Our target was replication factor A protein 3 from Pucciniomycotina: MERPTPRVNSARLQDHIGKTVRLIGKVISLEGESALLETSDSGQVTVKLSRTSNFADVYVEVIGRVSEDLSITELASINMGDKIDMDLVEKTVELTHRHPDIFPSSE

We started from this 85-residue minibinder: MSEKLKKIIRRGVQILIRFQSINNDEEVQKEARALLEQLEKVTETKNEKDFKKFVKKFGKFVKKFAKLKDASKPPASSYTKLLAQ

The two are predicted to dock like this:
């Protein structure tokens, strides 16, 4: 894997409009072609699901493009099981943004 | 900090996050929190002593992660492919 896609929480979405991001969330609802996720900073984000989407677990990781309405259009996703320590996720997200020399913020 | 060292730290973040998808084990969660603490320290101080401690904890974590992966069969999914296998 080359340079990692930046990890974000809901508070950082507006700084990444038009960019591809990586976000872990808890699936709150799954309706039609969209899902609502609760983020590591206790926000909510709408994910526009791809045709090949397979949201099956309580927690998912989404790689996708941030729209101006702060929704994410799914490019890829990973089922993450039913036990994620979201406090650890939040601390990790914020760590990566504090150290841009180690974690480049964009691809 | 060298680009090689930065790559190791980035892989540490990926493994730290991904282990939770197969982790129901309190021992592995304890090691994950310890790894995060060392990751925070090495990214802040960037010295050789803290880097050596990070590499040691990372090695222990990967070994435990591999053990849990062998003993636990996750549903068919793409996450193992994303762990750079």
């Amino acid at each position: 894997m080359e340079r990692p896609t930046p990890r974000v929480n809901s508070a950082r979405l507006q700084d990444h409009i038009g960019k591809t991001v990586r976000l872990i969330g808890k699936v709150i609802s799954l309706e039609g072609e969209s899902a609502l996720l609760e983020t590591s900073d206790s926000g909510q984000v709408t994910v526009k699901l791809s045709r090949t989407s397979n949201f099956a677990d309580v927690y998912v990781e989404v790689i996708g493009r941030v729209s101006e309405d702060l929704s994410i259009t799914e490019l890829a996703s990973i089922n993450m099981g039913d036990k994620i320590d979201m406090d650890l996720v939040e601390k990790t997200v914020e760590l990566t943004h504090r150290h841009p020399d180690i974690f480049p913020s964009s691809e | 900090m060298s680009e090689k060292l930065k790559k190791i730290i980035r892989r540490g973040v990926q493994i730290l996050i991904r282990f939770q998808s197969i982790n129901n084990d309190e021992e592995v969660q304890k090691e994950a929190r310890a790894l995060l603490e060392q990751l925070e320290k090495v990214t802040e101080t960037k010295n050789e002593k803290d880097f050596k401690k990070f590499v040691k904890k990372f090695g222990k974590f990967v070994k435990k992660f591999a053990k849990l992966k062998d003993a636990s069969k996750p549903p068919a999914s793409s996450y193992t492919k994303l762990l750079a296998q």

The site centred on a target helix bearing Leu88, Thr92 and Leu95. To one side lay Ile24, Glu61, Met80 and the loop around Asp85, and to the other a loop running from His99 through Phe103. None of these binders was made or tested, and every structure and binding effect you will meet is a prediction.

We began with p.Arg18His + p.Leu36Ala + p.Glu40Val. Binder Arg18 formed a salt bridge with target Glu61, while Leu36 and Glu40 rested against target Lys91 and Leu95, respectively. According to the model, binding was essentially unaffected, and the starting design remained our baseline. His18 hydrogen-bonded to Glu61, Ala36 met target Leu88, and Val40 still reached Leu95, so replacement contacts may have offset the losses.

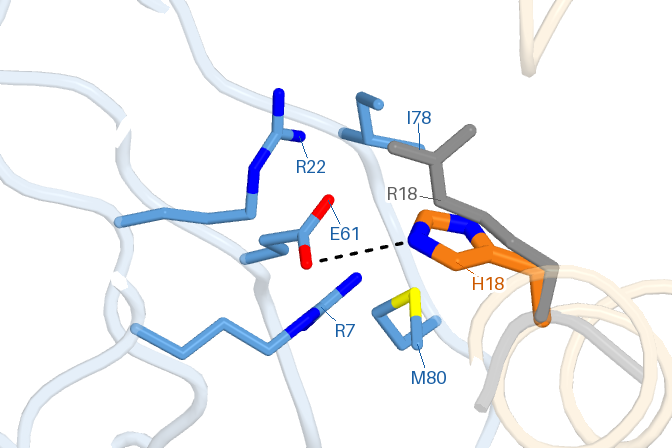
Here is p.Arg18His near target Arg22, Glu61 and Met80, with the old side chain gray, the new one orange and target residues blue. Only one of the repeated predictions is pictured each time, with dashes for its possible hydrogen bonds; the text counts only contacts that most of the models share.

Next came p.Arg10Ala. The binder's arginine lay against target Pro4 and Phe103 and hydrogen-bonded to the backbone of Ile102. With this substitution, the baseline was predicted to be the better binder, so we kept it. Alanine retained only Phe103, presumably lacking both the reach and the hydrogen-bond donors to do more.

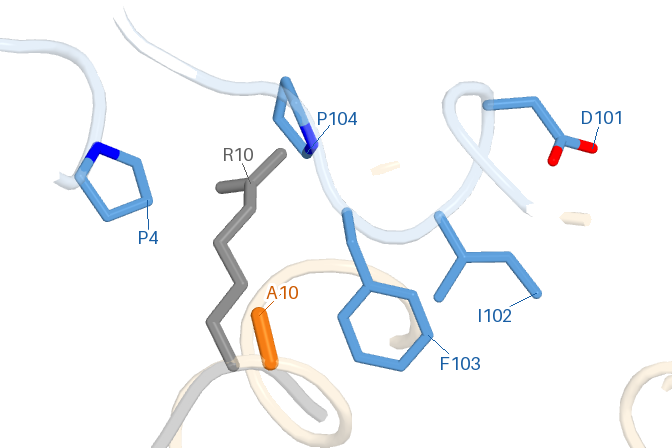
This is p.Arg10Ala beside target Pro4, Ile102 and Phe103.

In p.Ile17Leu, the original isoleucine sat against target Arg7, Ile24 and Thr92. The predicted binding outcome was a gain, and this variant became the baseline. Leucine kept those neighbours and added target Val89. Moving the branch farther from the backbone probably let the same hydrophobic volume fit this pocket better.

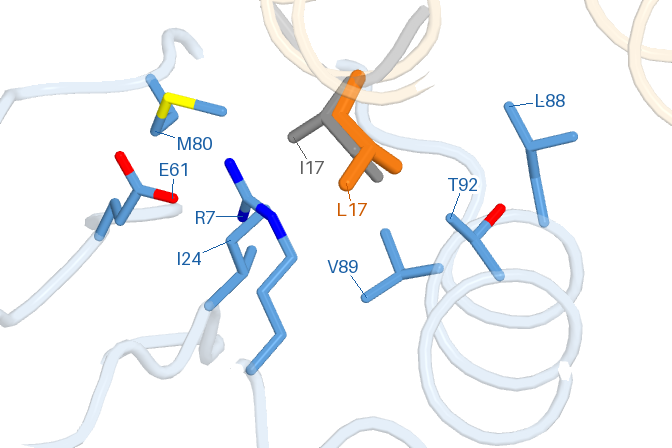
Here p.Ile17Leu appears among target Arg7, Ile24, Val89 and Thr92.

With p.Arg10Val, we returned to the binder arginine that engaged target Phe103 and the Ile102 backbone. For predicted binding, the substitution was harmful, and it was dropped. Valine, like alanine, touched only Phe103. Extra hydrophobic bulk apparently could not replace a long side chain with a hydrogen bond at its tip.

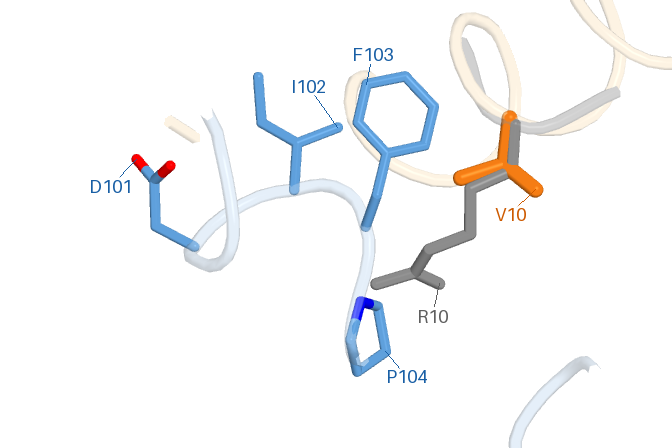
This view shows p.Arg10Val near target Ile102 and Phe103.

On the binder's second helix, p.Thr43Ala replaced a threonine that hydrogen-bonded to target His99 and touched Ile102. With alanine present, the modelled hold tightened, giving us a new baseline. Ala43 simply rested on His99, while binder Leu36 gained target Leu95 and binder Asp25 formed a salt bridge with target Lys83. A smaller side chain may have let the helix settle, outweighing the lost hydrogen bond.

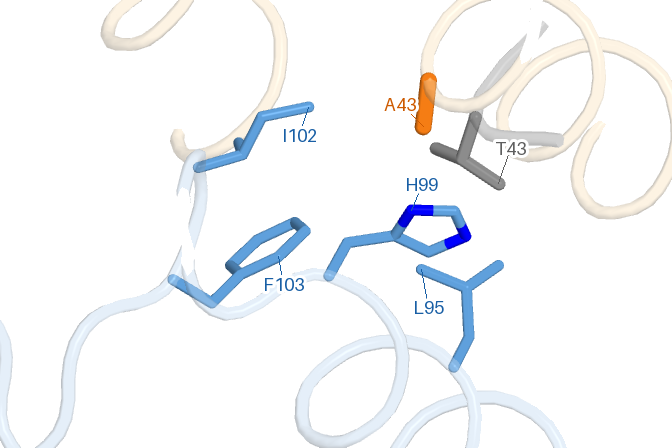
We see p.Thr43Ala with target Leu95, His99 and Ile102.

Then we had p.Val13Ile + p.Leu17His + p.Leu36Ile. Binder Val13 touched target Phe103, Leu17 occupied its pocket, and Leu36 spanned target Leu88, Lys91, Thr92 and Leu95. The result was a far looser predicted binder, and we set it aside. Ile13 gained target Arg7 and Thr92, but His17 lost both, and Ile36 kept only Leu88. A polar ring in the pocket and poorer coverage of the target helix were both plausible causes.

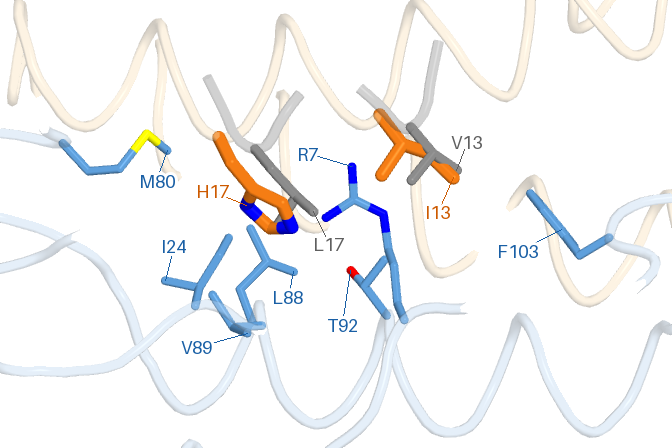
Here are p.Leu17His and p.Val13Ile near target Arg7, Val89, Thr92 and Phe103.

The substitution p.Ala76Gly fell in a binder loop, where alanine only grazed target Ala56 and Asp57. The model showed no real change in binding, and the baseline stood. Glycine still brushed Asp57, suggesting that the methyl group had contributed little.

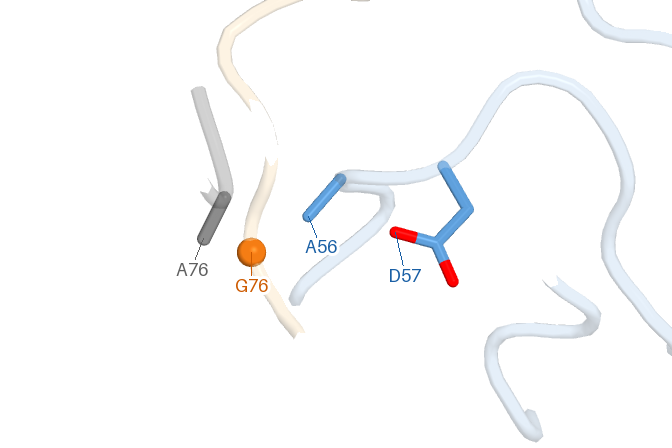
This is p.Ala76Gly beside target Ala56 and Asp57.

Now consider p.Gln20Tyr + p.Arg33Val + p.Leu83Trp. Binder Gln20 hydrogen-bonded to the backbone of target Asp85, Arg33 paired with that aspartate's charge, and Leu83 lay along target Val27, Ile28 and Ser29. The baseline was predicted to bind far better and was retained. Tyr20 and Val33 both met target Leu88 instead, and Trp83 found no stable partner. Losing the polar links to Asp85 probably mattered, though the tryptophan could have shared the blame.

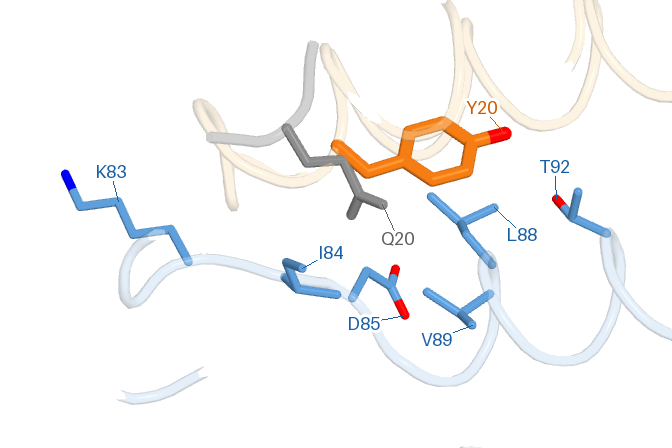
Here p.Gln20Tyr is shown with target Ile84, Asp85 and Leu88.

In p.Ala32Val, the binder's alanine had only slight contact with target Leu88. The computed outcome was a loss of binding, so alanine stayed. Valine did press against Leu88, but binder Leu36 lost target Lys91 and Thr92. The added bulk may have nudged the helices apart.

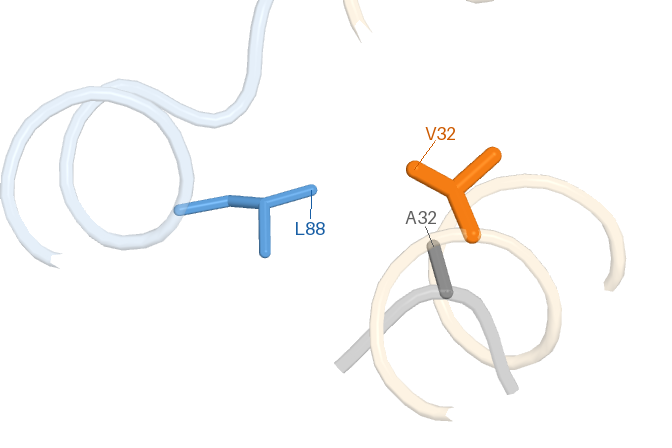
This view places p.Ala32Val beside target Leu88.

Next, p.Ala43Asn replaced the binder alanine resting on target His99. This was very harmful to predicted binding and was discarded. Asparagine reached both His99 and target Ile102, yet binder Leu39 lost target Leu95, and the Asp25 bridge to target Lys83 disappeared. Taken with the threonine result, this suggested little room for a larger, polar group.

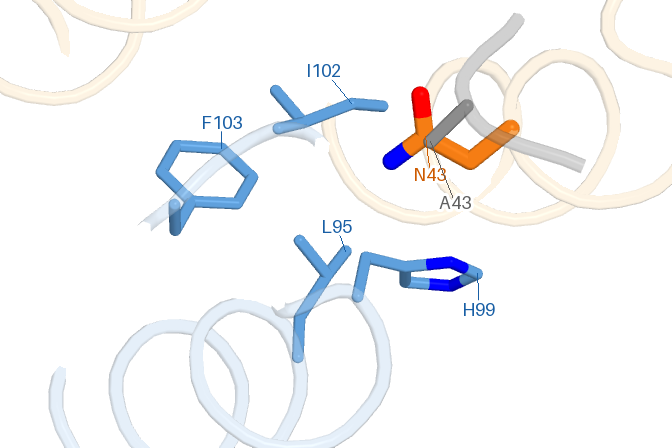
We see p.Ala43Asn near target Leu95, His99 and Ile102.

With p.Lys46Phe, we came to a binder loop lysine that formed a salt bridge with target Asp101. Once phenylalanine was present, the modelled hold loosened, and we kept the baseline. The ring lay on target Ile102, which binder Met1 no longer touched. It seemed to have given up a charge pair merely to take over an existing contact.

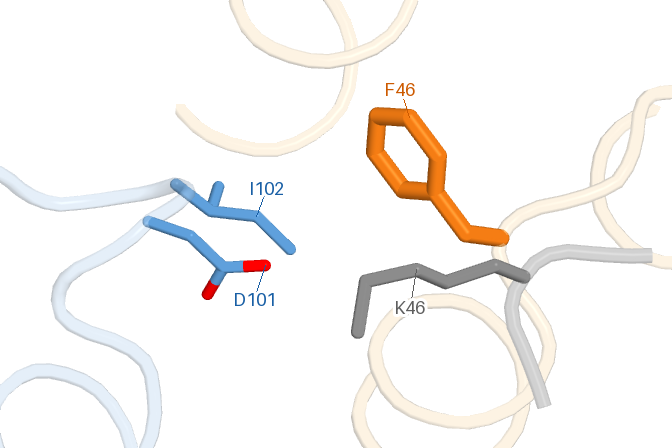
Here is p.Lys46Phe with target Asp101 and Ile102.

Then came p.Ser21Ala, at a binder serine nestled against target Met80. The variant was a much looser predicted binder and was not kept. Alanine retained Met80 and added target Ile84, but binder Asn24 and Asp25 lost their polar links to target Lys83. The hydroxyl may have organized that neighbourhood, although its direct contacts did not explain so large an effect.

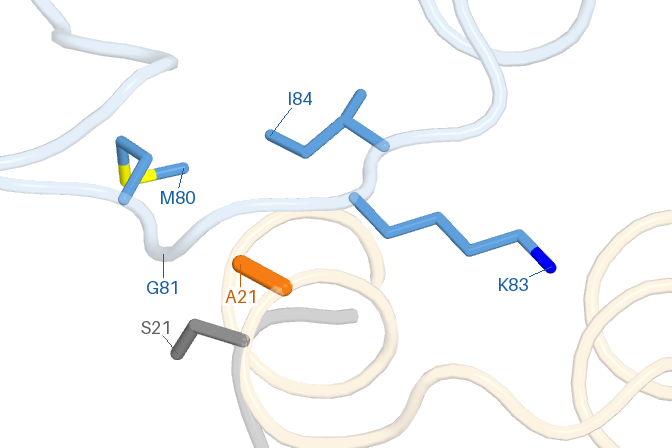
This is p.Ser21Ala near target Met80, Lys83 and Ile84.

In p.Met1Ile + p.Lys46Gln + p.Pro74Val, binder Met1 had touched target Ile102, Lys46 had paired with target Asp101, and Pro74 had no lasting contact. According to the model, binding decreased, leaving the baseline in place. Neither Ile1 nor Val74 engaged the target steadily, and Gln46 only skimmed Asp101 and Ile102. A weaker grip on that loop was the likely reason.

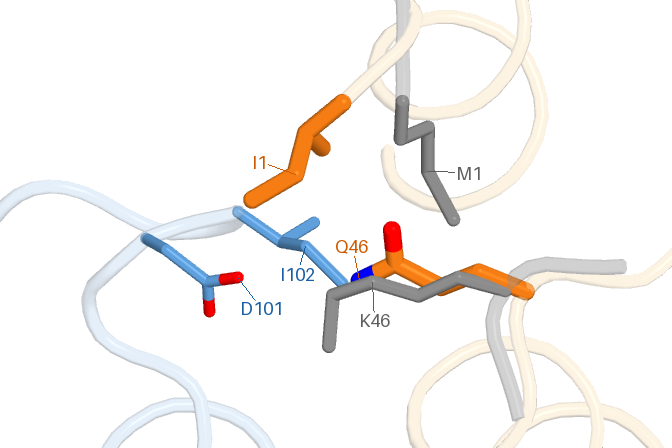
Here p.Lys46Gln and p.Met1Ile appear with target Asp101 and Ile102.

We then examined p.Ile9Leu + p.Gln14Thr + p.Arg33His. Binder Ile9 touched target Ile102 and Phe103, Gln14 grazed target Arg7, and Arg33 had its salt bridge to target Asp85. The variant was predicted to outperform the baseline, and all three substitutions were carried forward. Leu9 kept only Ile102, but Thr14 hydrogen-bonded to Arg7. His33 hydrogen-bonded to Asp85 and target Lys91 while lying against Asp87 and Leu88. Histidine can both donate and accept hydrogen bonds, which plausibly suited this mixed-charge patch, though no substitution could be credited alone.

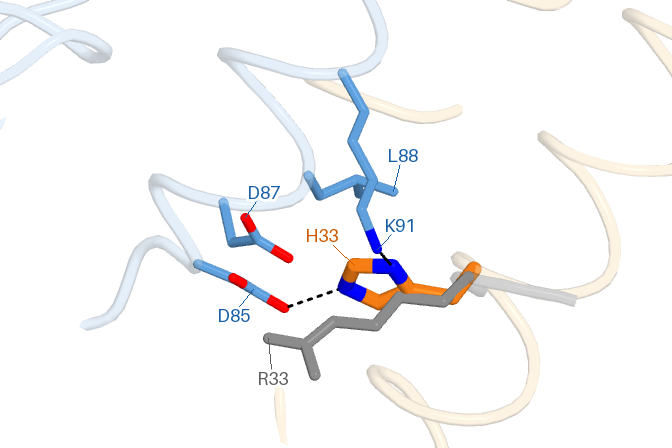
This view shows p.Arg33His among target Asp85, Asp87, Leu88 and Lys91.

Next was p.Arg11Lys + p.Gln20Ser + p.Lys46Gln. Binder Arg11 had no steady partner, Gln20 touched target Ile84 and Leu88 and bonded to the Asp85 backbone, and Lys46 paired with target Asp101. The predicted outcome was a loss, so the baseline stayed. Lys11 remained unengaged, Ser20 made only glancing contacts, and Gln46 offered Asp101 a neutral hydrogen bond. Either the shorter reach at 20 or the missing charge at 46 could have been responsible.

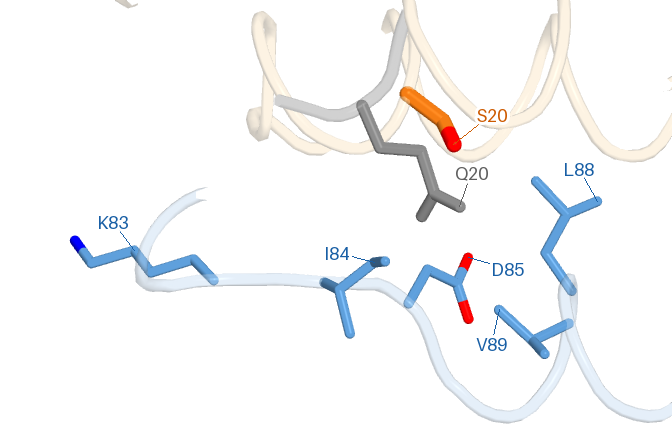
We see p.Gln20Ser beside target Ile84, Asp85 and Leu88.

The variant p.Arg18Ile + p.Gln20Arg + p.Ala43Arg replaced the binder residues facing target Glu61, Asp85 and His99, respectively. For predicted binding it was severely harmful, and we left it behind. The model could not place this binder reliably, so new contacts could not be assigned. Crowding at 43 would fit the earlier results, but that remained a guess.

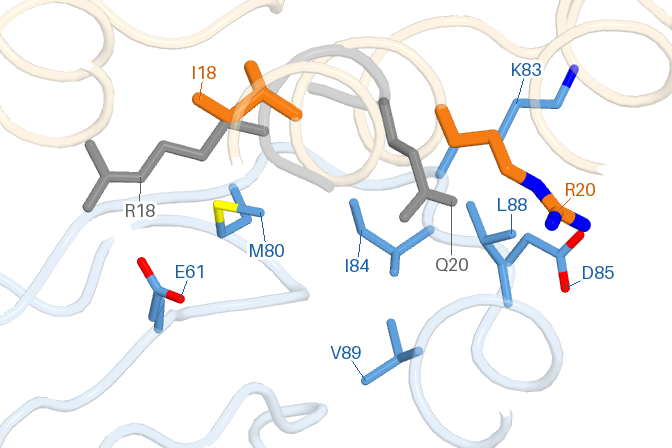
Here p.Gln20Arg and p.Arg18Ile are laid onto the earlier design's pose, near target Glu61, Met80 and Asp85.

In p.Leu16Ile, the binder's leucine just brushed target Leu88. With isoleucine present, the modelled hold was about the same, and the baseline was unchanged. The new side chain touched Leu88 just as lightly, so branching probably mattered little here.

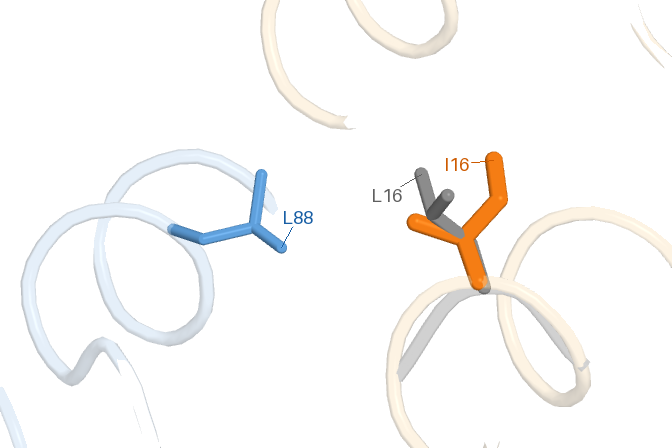
This is p.Leu16Ile next to target Leu88.

With p.Arg18Tyr, we revisited the binder arginine that paired with target Glu61 and touched Met80, close to the like charge of target Arg22. The variant was predicted to bind about as tightly as the baseline, which we retained. Tyrosine hydrogen-bonded to Glu61 and lay against target Ile78 and Met80. Added packing and relief from repulsion may have balanced the lost salt bridge.

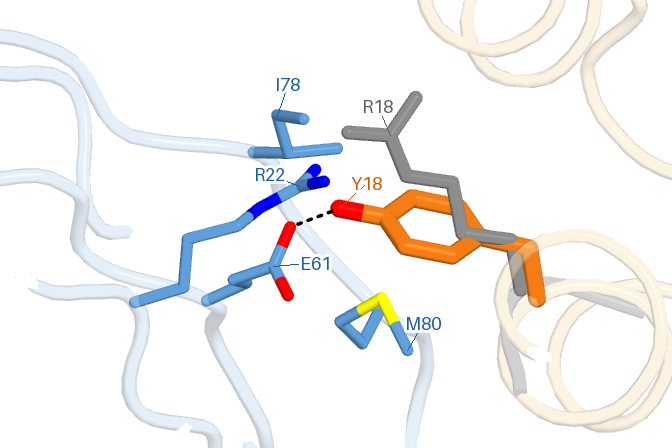
Here p.Arg18Tyr sits among target Arg22, Glu61, Ile78 and Met80.

The best design therefore carried p.Ile9Leu + p.Gln14Thr + p.Ile17Leu + p.Arg33His + p.Thr43Ala. It was predicted to bind far better than the start, with a confidently modelled interface.

Its sequence was: MSEKLKKILRRGVTILLRFQSINNDEEVQKEAHALLEQLEKVAETKNEKDFKKFVKKFGKFVKKFAKLKDASKPPASSYTKLLAQ

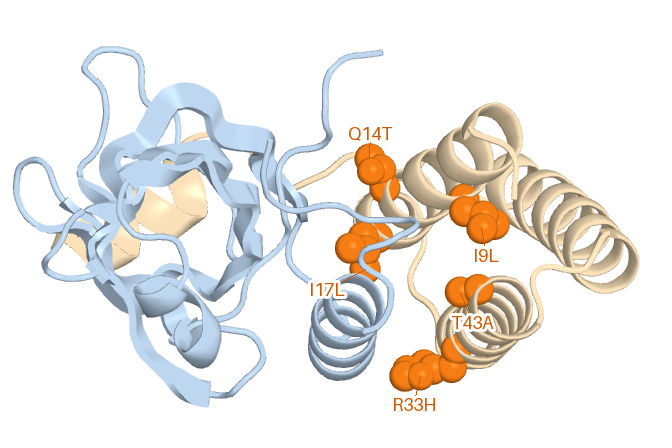
The whole final complex shows the target in pale blue, the binder in pale orange and the changed side chains as orange spheres.

So what did this target want? The predictions favored a well-fitted hydrophobic centre, with binder Leu17 reaching target Ile24, Val89 and Thr92. Leu36 lay along the target helix, although alanine there was tolerated in one combination. Around that centre they favored polar side chains with enough reach: binder Arg10 for the target's Ile102 backbone, Lys46 for Asp101 and, on evidence from combined substitutions, Gln20 for the Asp85 backbone. Binder Thr14 and His33 added hydrogen bonds as part of a favorable trio, and position 18 accepted several partners for target Glu61.

They also favored small residues at close approaches: alanine at binder positions 32 and 43, and serine at 21. The things to avoid were extra bulk at 32 or 43, loss of the hydroxyl at 21, and hydrophobic replacements for Arg10 or Lys46. In these models, a new contact often counted for less than what it disturbed elsewhere.